# Fitting a nanobody to an ArsR-family regulator

The target is an ArsR-family transcriptional regulator from Agreia sp. VKM Ac-1783, possibly just one domain of it. The site is a mostly helical surface mixing hydrophobic and polar side chains.

Target sequence: MNDEIDRIFHALADATRRDIVRRAITDGHSVTSLAEHYDMSFAAVQKHVQVLERALLVTKERRGREQLVRGRVDTIGRAATLLQAYEQIWAQRALHIDEILAEDTPKEQS

Starting nanobody: EVQLVESGGGLVQPGGSLRLSCAASGRTFSTFIMAWFRQAPGQEREFVAGILLYLDADLYADSVRGRFTNSRDNSKNTLYLQMNSLRAEDTAVYYCAAQSPLRGDYSQSDSTFDYWGQGTLVTVSS

Backbone model:
């Protein structure tokens, strides 16, 4: 089991954390700036950012005197790759079933 | 497998606005990023703006941030680019592009995008 992928899905299971990642992908934000968007304490937002940081969904980047939270597209990509691989497996299973059914289909005389 | 058709290009004065559209069809569920690139004569094709579809997250090149805005109509499977405060240096052919989640390399480089439209010309003339 990949602990990294488990942390990613755990972190994304929360609507506030998904919104934080979305904002942080678009532009860098301080925790103070992020907190302006949510009806919760600064400490609560900071805990969300910590969960995201442990999952590598965000990083902190120094810009001048500020620490900016930035989203990591590559980490989202790892989750997307797993989900797409499952979709490919199911798509190939459906095609295989269709092939089996086509082999058993009576032929028409032309 | 994904077909992309751009529209909305044209001639506009500096400071003006245009809205580009990119209609997607085919197996669009296998798209990770849909994006706009542009290429001016004698220049390399460059990333302009895009959307990470899994989170509905906007991506912008620094040169257009604050002036260009993504939007999407999921019912029509269409990506829009609203371009405001246009400048002469925004003159280019604009391409819609789509990136597969199976790439493994999620950079904003044009080499990581698998599907491309034919392009629509935007001219900003003084």
């Amino acid at each position: 089991m990949n602990d990294e992928i488990d942390r990613i899905f755990h972190a994304l299971a929360d609507a506030t954390r998904r919104d934080i990642v979305r904002r942080a992908i678009t532009d860098g934000h301080s925790v103070t700036s992020l907190a302006e968007h949510y009806d919760m304490s600064f400490a609560a937002v900071q805990k969300h950012v910590q969960v995201l940081e442990r999952a590598l969904l965000v990083t902190k980047e120094r810009r001048g005197r500020e620490q900016l939270v930035r989203g990591r597209v590559d980490t989202i990509g790892r989750a997307a790759t797993l989900l797409q691989a499952y979709e490919q497996i199911w798509a190939q299973r459906a095609l295989h079933i269709d092939e089996i059914l086509a082999e058993d289909t009576p032929k028409e005389q032309s | 497998e994904v077909q992309l058709v751009e529209s909305g290009g044209g001639l506009v004065q500096p400071g003006g606005s245009l809205r580009l559209s990119c209609a997607a069809s085919g197996r669009t569920f296998s798209t990770f990023i849909m994006a706009w690139f542009r290429q001016a004569p004698g220049q390399e094709r460059e990333f302009v703006a895009g959307i990470l579809l899994y989170l509905d997250a906007d991506l912008y090149a620094d040169s257009v941030r604050g002036r260009f805005t993504n939007s999407r109509d999921n019912s029509k499977n269409t990506l829009y680019l609203q371009m405001n405060s246009l400048r002469a240096e925004d003159t280019a052919v604009y391409y819609c592009a789509a990136q597969s989640p199976l790439r493994g390399d999620y950079s904003q480089s044009d080499s990581t995008f698998d599907y491309w439209g034919q392009g629509t010309l935007v001219t900003v003339s003084s």

Nothing here is measured: structures and binding effects are all computational predictions. Numbering is sequential along each chain, not an antibody scheme. Residues belong to the nanobody unless marked as the target's. Each trial is compared with the running best, initially the starting design, and its changes carry forward only if it takes that place.

## The edges of the interface

Trial 1 changes Leu59 to Phe and Leu102 to Ile, and the variant is expected to be a much weaker binder. Leu59 in CDR2 normally rests on target Ile25, and Leu102 in CDR3 on target Gln84. Both replacements are hydrophobic, so shape may be the problem, but the variant cannot be placed reliably.

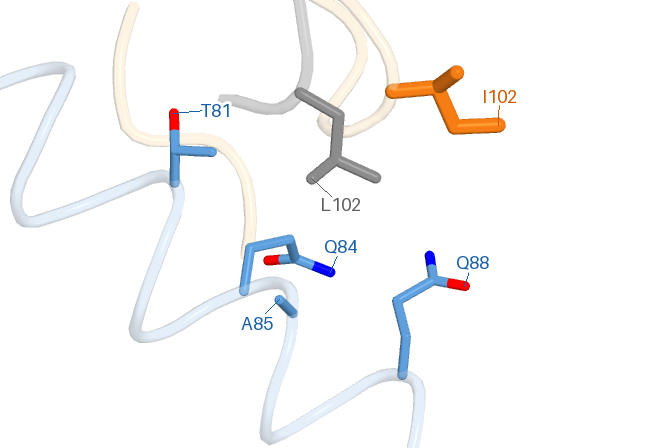
Leu102 to Ile, overlaid on the earlier pose near target Gln84, with the old side chain gray, the new one orange and target residues blue. These views use one predicted model apiece and draw its polar contacts as dashes; some don't hold up in repeat predictions, and the text doesn't count them.

With Phe29 to Ser and Gln108 to Leu, trial 2 is expected to be a stronger binder and becomes the running best. Phe29 in CDR1 lies against target Glu87, whereas serine only grazes target Gln84. Position 108 makes no lasting contact either way, while Tyr54 gains target Leu83. Removing a ring from a charged neighbor may help, though neither change is tested alone.

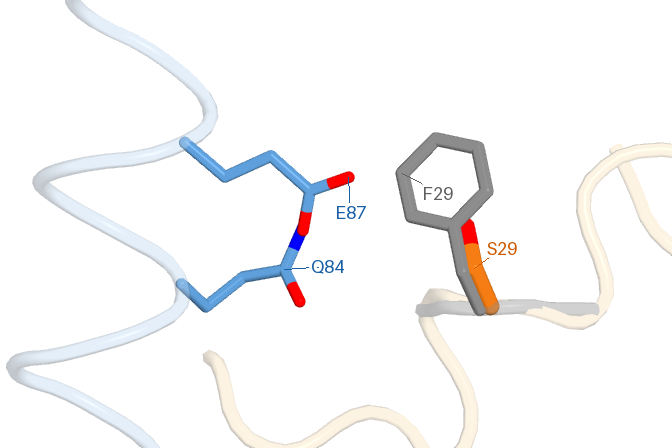
Phe29 to Ser, with target Gln84 and Glu87.

## CDR2 and CDR3 against the helices

Trial 3 tries Ala57 to Asp and Tyr106 to Val, for what is expected to be a much weaker binder. No dependable pose emerges. Ala57 sits against target Arg22 and Ile25, where a carboxylate may be awkward to bury. Tyr106 covers target Asp74 and Gly77 and hydrogen-bonds to target Thr81 and the target's Gly77 backbone; valine lacks both its reach and its hydroxyl.

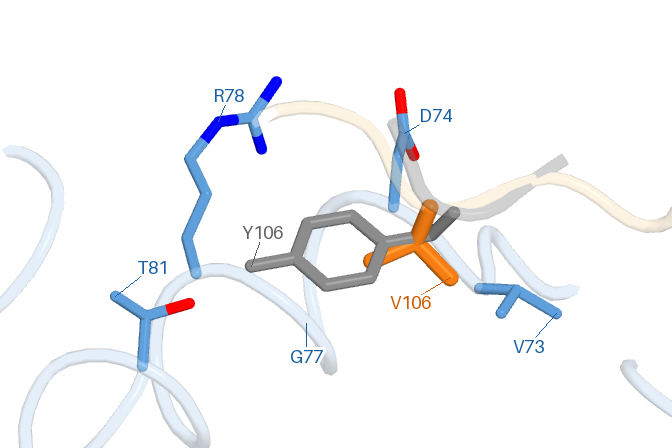
Tyr106 to Val, overlaid on the earlier pose near target Asp74, Gly77 and Thr81.

Tyr54 to Phe and Pro101 to Leu make up trial 4, which is expected to be a weaker binder. Phe54 adds target Ile76 and Ala79 to the tyrosine's Ala80 and Leu83 contacts. Leu101 still meets target Ala80 and Gln84 but loses proline's backbone hydrogen bond to target Thr81. Tyr106 also loses its hold on target Asp74 and its bond to target Gly77, so proline may be bracing CDR3.

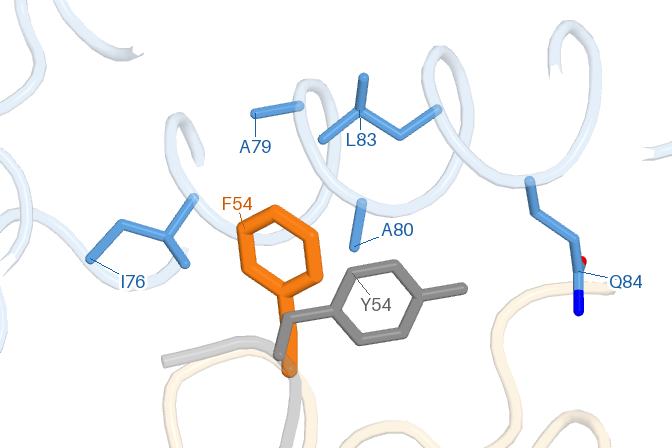
Tyr54 to Phe, with target Ile76, Ala79, Ala80 and Leu83.

In trial 5, Leu52 to Arg with Tyr106 to Leu is expected to give a much weaker binder. The binding mode becomes uncertain. Arginine would bring charge to the greasy target Val73 and Ile76 that Leu52 touches, and leucine at 106 has no polar group to offer.

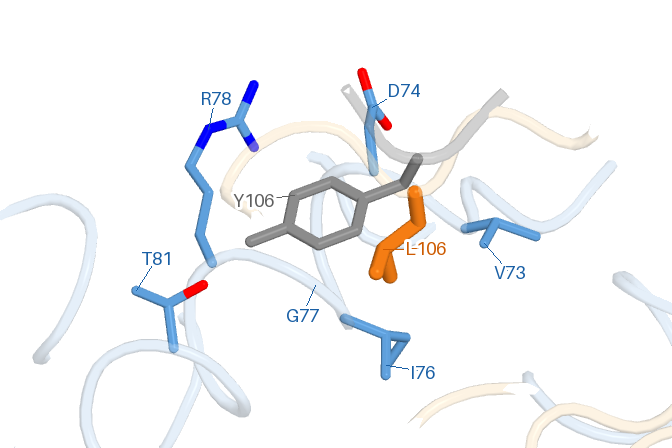
Tyr106 to Leu, overlaid on the earlier pose near target Gly77 and Thr81.

Trial 6, Leu55 to Val plus Ala57 to Ile, is expected to be a much weaker binder too. Leu55 reaches target Arg18, Val21 and Ile76. Valine may fall short, while isoleucine may crowd target Arg22 and Ile25, but there is no trustworthy pose to check.

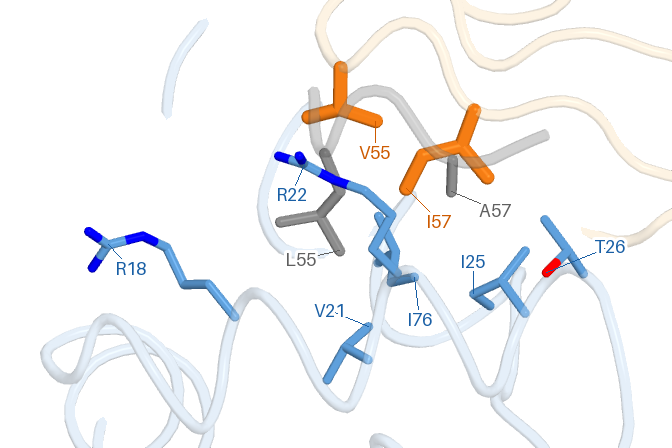
Leu55 to Val and Ala57 to Ile, with target Val21, Arg22 and Ile25.

Trial 7 brings Tyr54 to Trp and Thr112 to Ser. It is expected to be a stronger binder and takes over as the running best. The indole keeps target Leu83 and trades target Ala80 for Leu12, Ile76 and Ala79. Position 112 stays off the target, so better hydrophobic packing at 54 is the likelier, though unisolated, explanation.

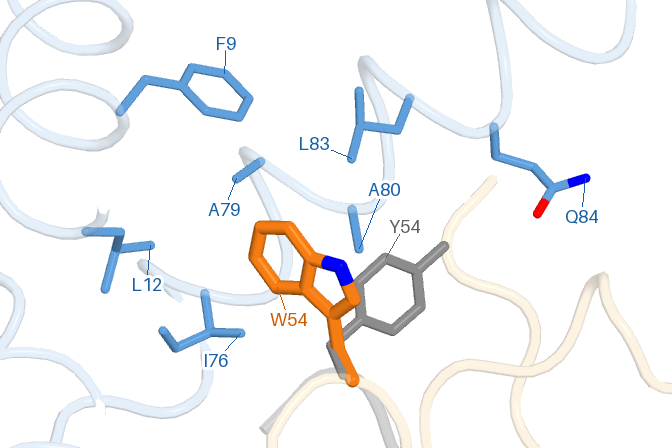
Tyr54 to Trp, with target Leu12, Ile76, Ala79 and Leu83.

## The surface around target Ile76 and Gly77

Changing Phe32 to Leu and Asp56 to Ile in trial 8 is expected to make a much weaker binder. Phe32 in CDR1 spreads across target Val73, Ile76, Gly77 and Ala80, while Asp56 only brushes target Arg22. Glycine leaves a flat patch on a helix that plausibly suits a ring, although this variant has no convincing pose.

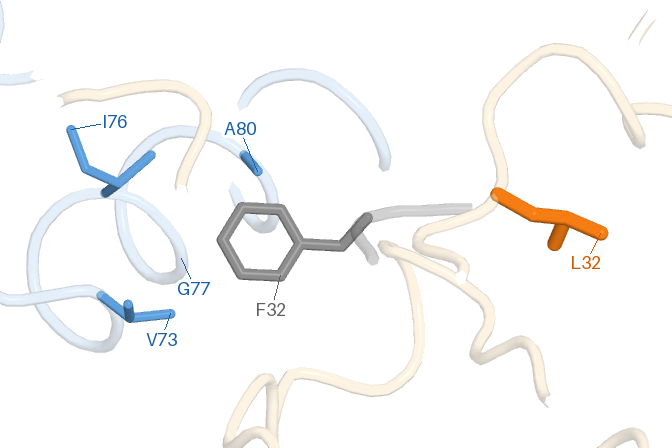
Phe32 to Leu, overlaid on the earlier pose near target Val73, Ile76, Gly77 and Ala80.

Trial 9 pairs Leu52 to Asn with Asp56 to Asn and is expected to be a much weaker binder. Its placement is unresolved. An amide at 52 would probably pay to shed water against target Val73 and Ile76, and position 56 loses its charge near target Arg22.

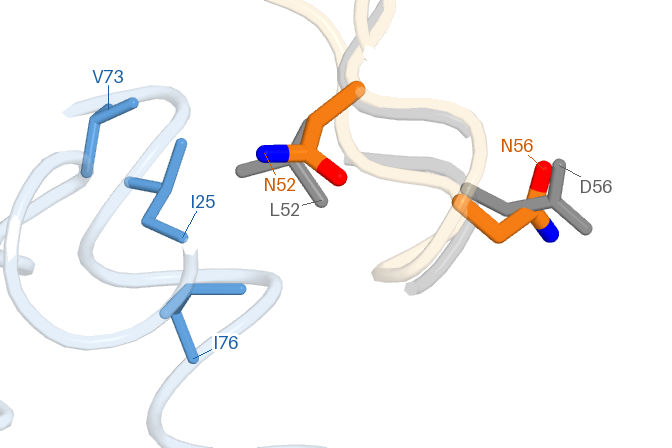
Leu52 to Asn and Asp56 to Asn, overlaid on the earlier pose near target Ile25, Val73 and Ile76.

For trial 10, Ser29 to Asn and Tyr106 to Lys, the expectation is a much weaker binder. Asn29 gives up serine's faint contacts. Lysine preserves the hydrogen bonds to target Gly77 and Thr81, but not the ring's packing against target Asp74 and Arg78. Hydrogen bonding alone seems insufficient here.

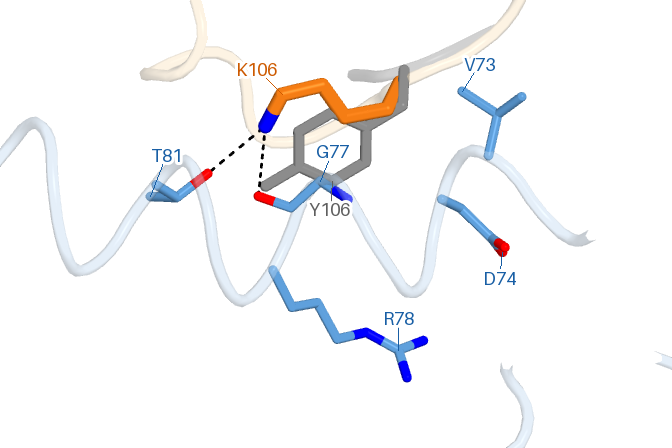
Tyr106 to Lys, with target Asp74, Gly77, Arg78 and Thr81.

Ile33 to Met and Leu55 to Asp, in trial 11, are expected to yield a much weaker binder. Ile33 only skims target Val73, but Leu55 nestles against target Val21 and Ile76. Burying an acid there is likely costly, and no clear pose is found.

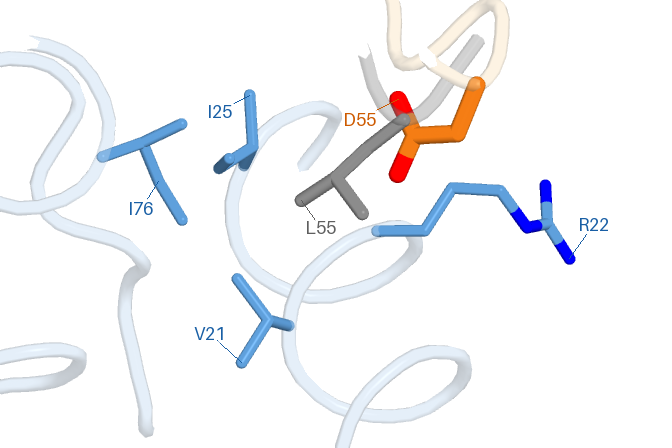
Leu55 to Asp, overlaid on the earlier pose near target Val21 and Ile76.

Trial 12 takes Phe32 to Thr and Trp54 to Ile; the result is expected to be a much weaker binder. Short, branched side chains replace the rings on either side of target Ile76. They probably cover too little, but without a reliable pose neither can be singled out.

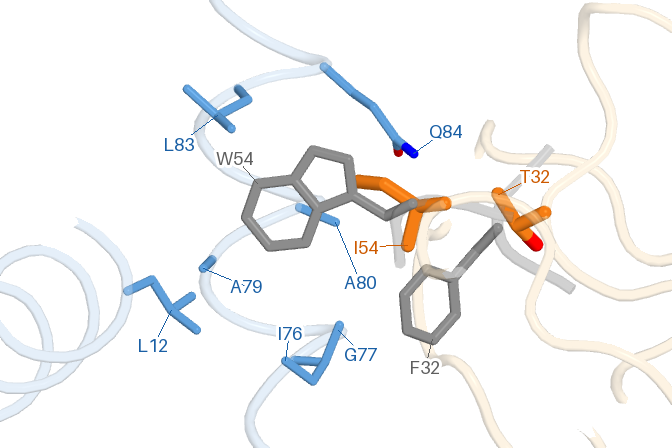
Phe32 to Thr and Trp54 to Ile, with target Ile76, Gly77, Ala80 and Leu83.

Trial 13 combines Phe32 to Leu with Asp56 to Ala, and is expected to be a much weaker binder. Alanine brushes target Arg22 as aspartate does. Leu32, however, only just reaches target Gly77 and Ala80, while Leu52 loses target Val73 and Trp54 loses target Ile76. This suggests that the Phe32 ring also steadies its neighbors.

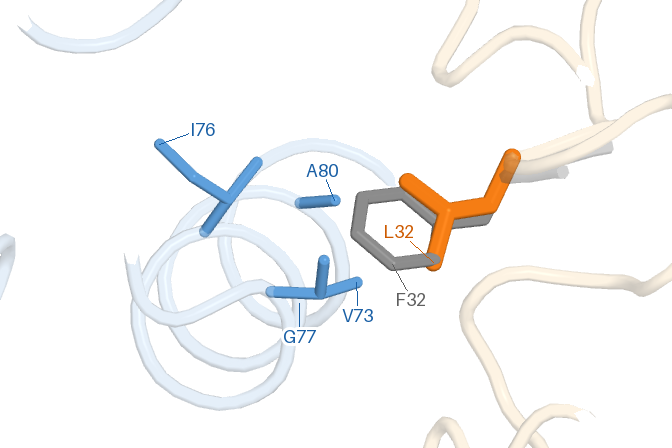
Phe32 to Leu, with target Val73, Ile76, Gly77 and Ala80.

With Ser30 to Leu and Tyr106 to Lys, trial 14 is expected to be a much weaker binder. Leu30 loses serine's light touch on target Gln84. Lysine keeps the bond to target Thr81, but loses the one to target Gly77 and again misses target Asp74 and Arg78. Trp54 also leaves target Ile76. The shared lysine makes position 106 the likely cause here and in trial 10.

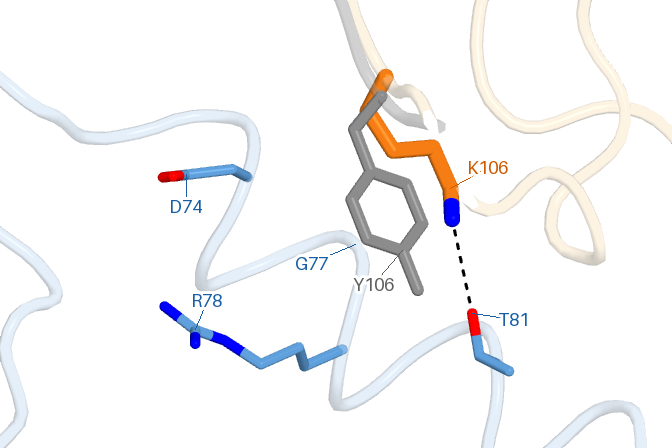
Tyr106 to Lys, with target Asp74, Gly77, Arg78 and Thr81.

## CDR2 and the neighboring CDR1 loop

Trial 15 changes Ser30 to Asn and Ala57 to Phe, giving what is expected to be a much weaker binder. Position 30 still grazes target Gln84. Phe57 adds target Arg18 and Val21 to alanine's contacts, but the nanobody shifts. Leu52 loses target Val73, Leu55 loses target Val21, the Asp58 backbone bond to target Thr26 breaks, and Asp62 approaches the like-charged target Asp27. The ring appears to act as a wedge.

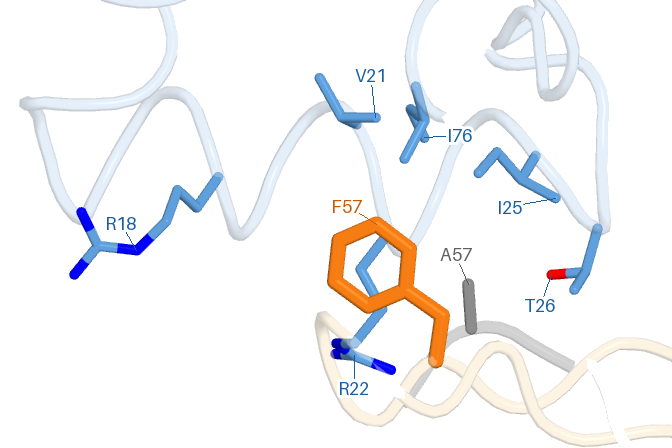
Ala57 to Phe, with target Arg18, Val21, Arg22 and Ile25.

After Trp54 to Leu and Gln99 to Asn, trial 16 is expected to be a stronger binder, making it the running best. Leucine keeps target Ile76 and Leu83 and exchanges target Leu12 and Ala79 for Ala80. Position 99 stays clear of the target. Elsewhere, Pro101 settles against target Thr81 and framework Arg65 forms a salt bridge with target Asp27. The smaller side chain may allow closer seating, though Asn99 could contribute by shaping CDR3.

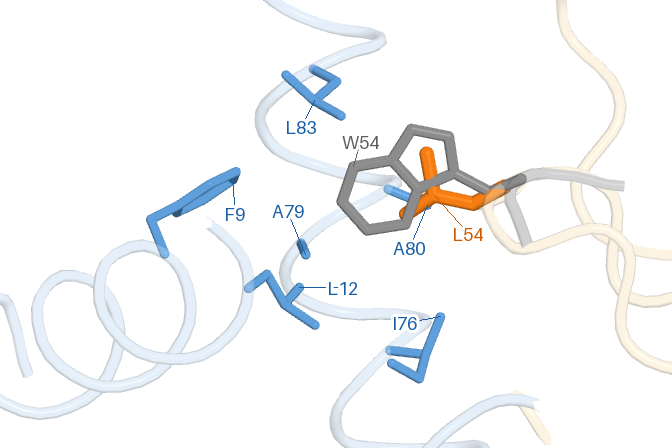
Trp54 to Leu, with target Ile76, Ala80 and Leu83.

Trial 17, Ser29 to Pro with Leu55 to Gln, is expected to be a much weaker binder. It settles into no credible pose. Proline could distort CDR1 near target Gln84 and Glu87, and glutamine puts a polar tip where leucine meets target Val21 and Ile76.

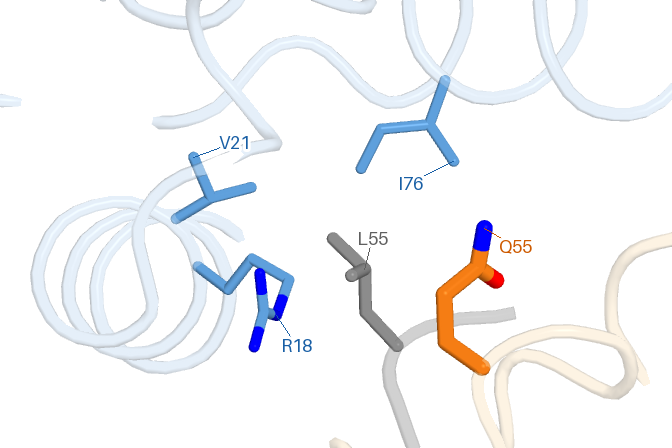
Leu55 to Gln, with target Arg18, Val21 and Ile76.

In trial 18, Arg27 to Lys and Ile33 to Thr are expected to produce a much weaker binder. Arg27's glancing contacts with target Gln84 and Gln88 disappear, as does Ile33's with target Val73. These hardly explain so large a drop. Leu52 also loses target Ile76 and Leu54 loses target Leu83, hinting at an indirect effect on loop support.

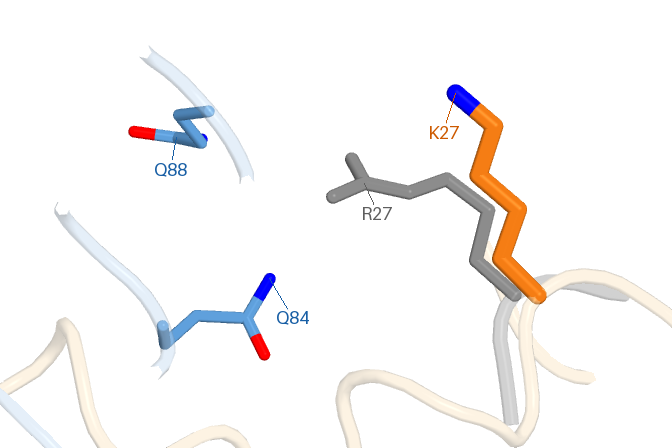
Arg27 to Lys, with target Gln84 and Gln88.

Trial 19 introduces Ser29 to His and Leu52 to Trp, and is expected to be a much weaker binder. Ser29 has only marginal contacts to lose, whereas tryptophan may overfill Leu52's space beside target Val73 and Ile76. The pose is too uncertain to tell.

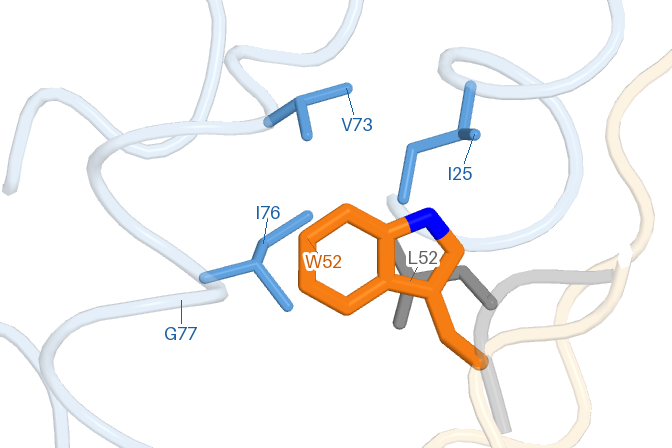
Leu52 to Trp, with target Ile25, Val73 and Ile76.

## What this target wants

The overall best is the trial 16 design, which is expected to be a much stronger binder than the start. It carries Ser29, Leu54, Asn99, Leu108 and Ser112.

Final sequence: EVQLVESGGGLVQPGGSLRLSCAASGRTSSTFIMAWFRQAPGQEREFVAGILLLLDADLYADSVRGRFTNSRDNSKNTLYLQMNSLRAEDTAVYYCAANSPLRGDYSLSDSSFDYWGQGTLVTVSS

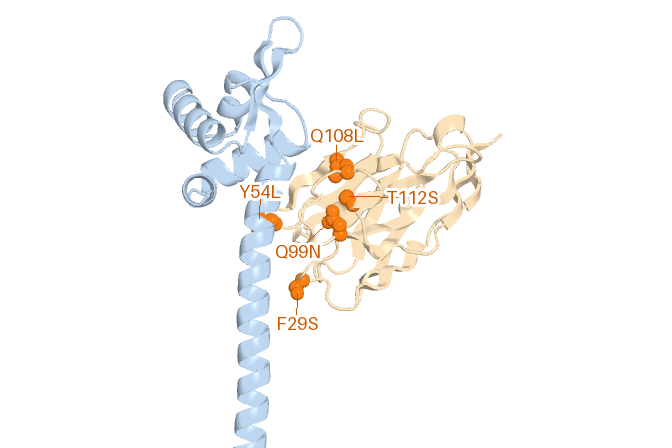
The final complex, with the target pale blue, the nanobody pale orange and side chains that differ from the start as orange spheres.

Because changes come in pairs, preferences at single positions are inferences. The predictions favor a well-fitted hydrophobic cluster around target Ile76: the Phe32 ring over target Gly77, Leu52 by target Val73, and Leu55 by target Val21. Position 54, facing target Leu83, accepts tryptophan or leucine, with leucine in the best design.

In CDR3, they favor Tyr106 for combining ring packing with hydrogen bonds at target Gly77 and Thr81, supported by Pro101 and Leu102 at target Gln84. On the other flank, a small Ala57 lets Leu59 rest on target Ile25, while the Asp58 backbone, Tyr60 and Arg65 engage target Thr26 and Arg65 pairs with target Asp27. At the rim, serine suffices at 29.

The predictions disfavor polar or charged residues at 52 and 55, extra bulk at 52 or 57, and removing the rings at 32 and 106. Even hydrophobic swaps need care, since added contacts can come at the cost of the surrounding fit.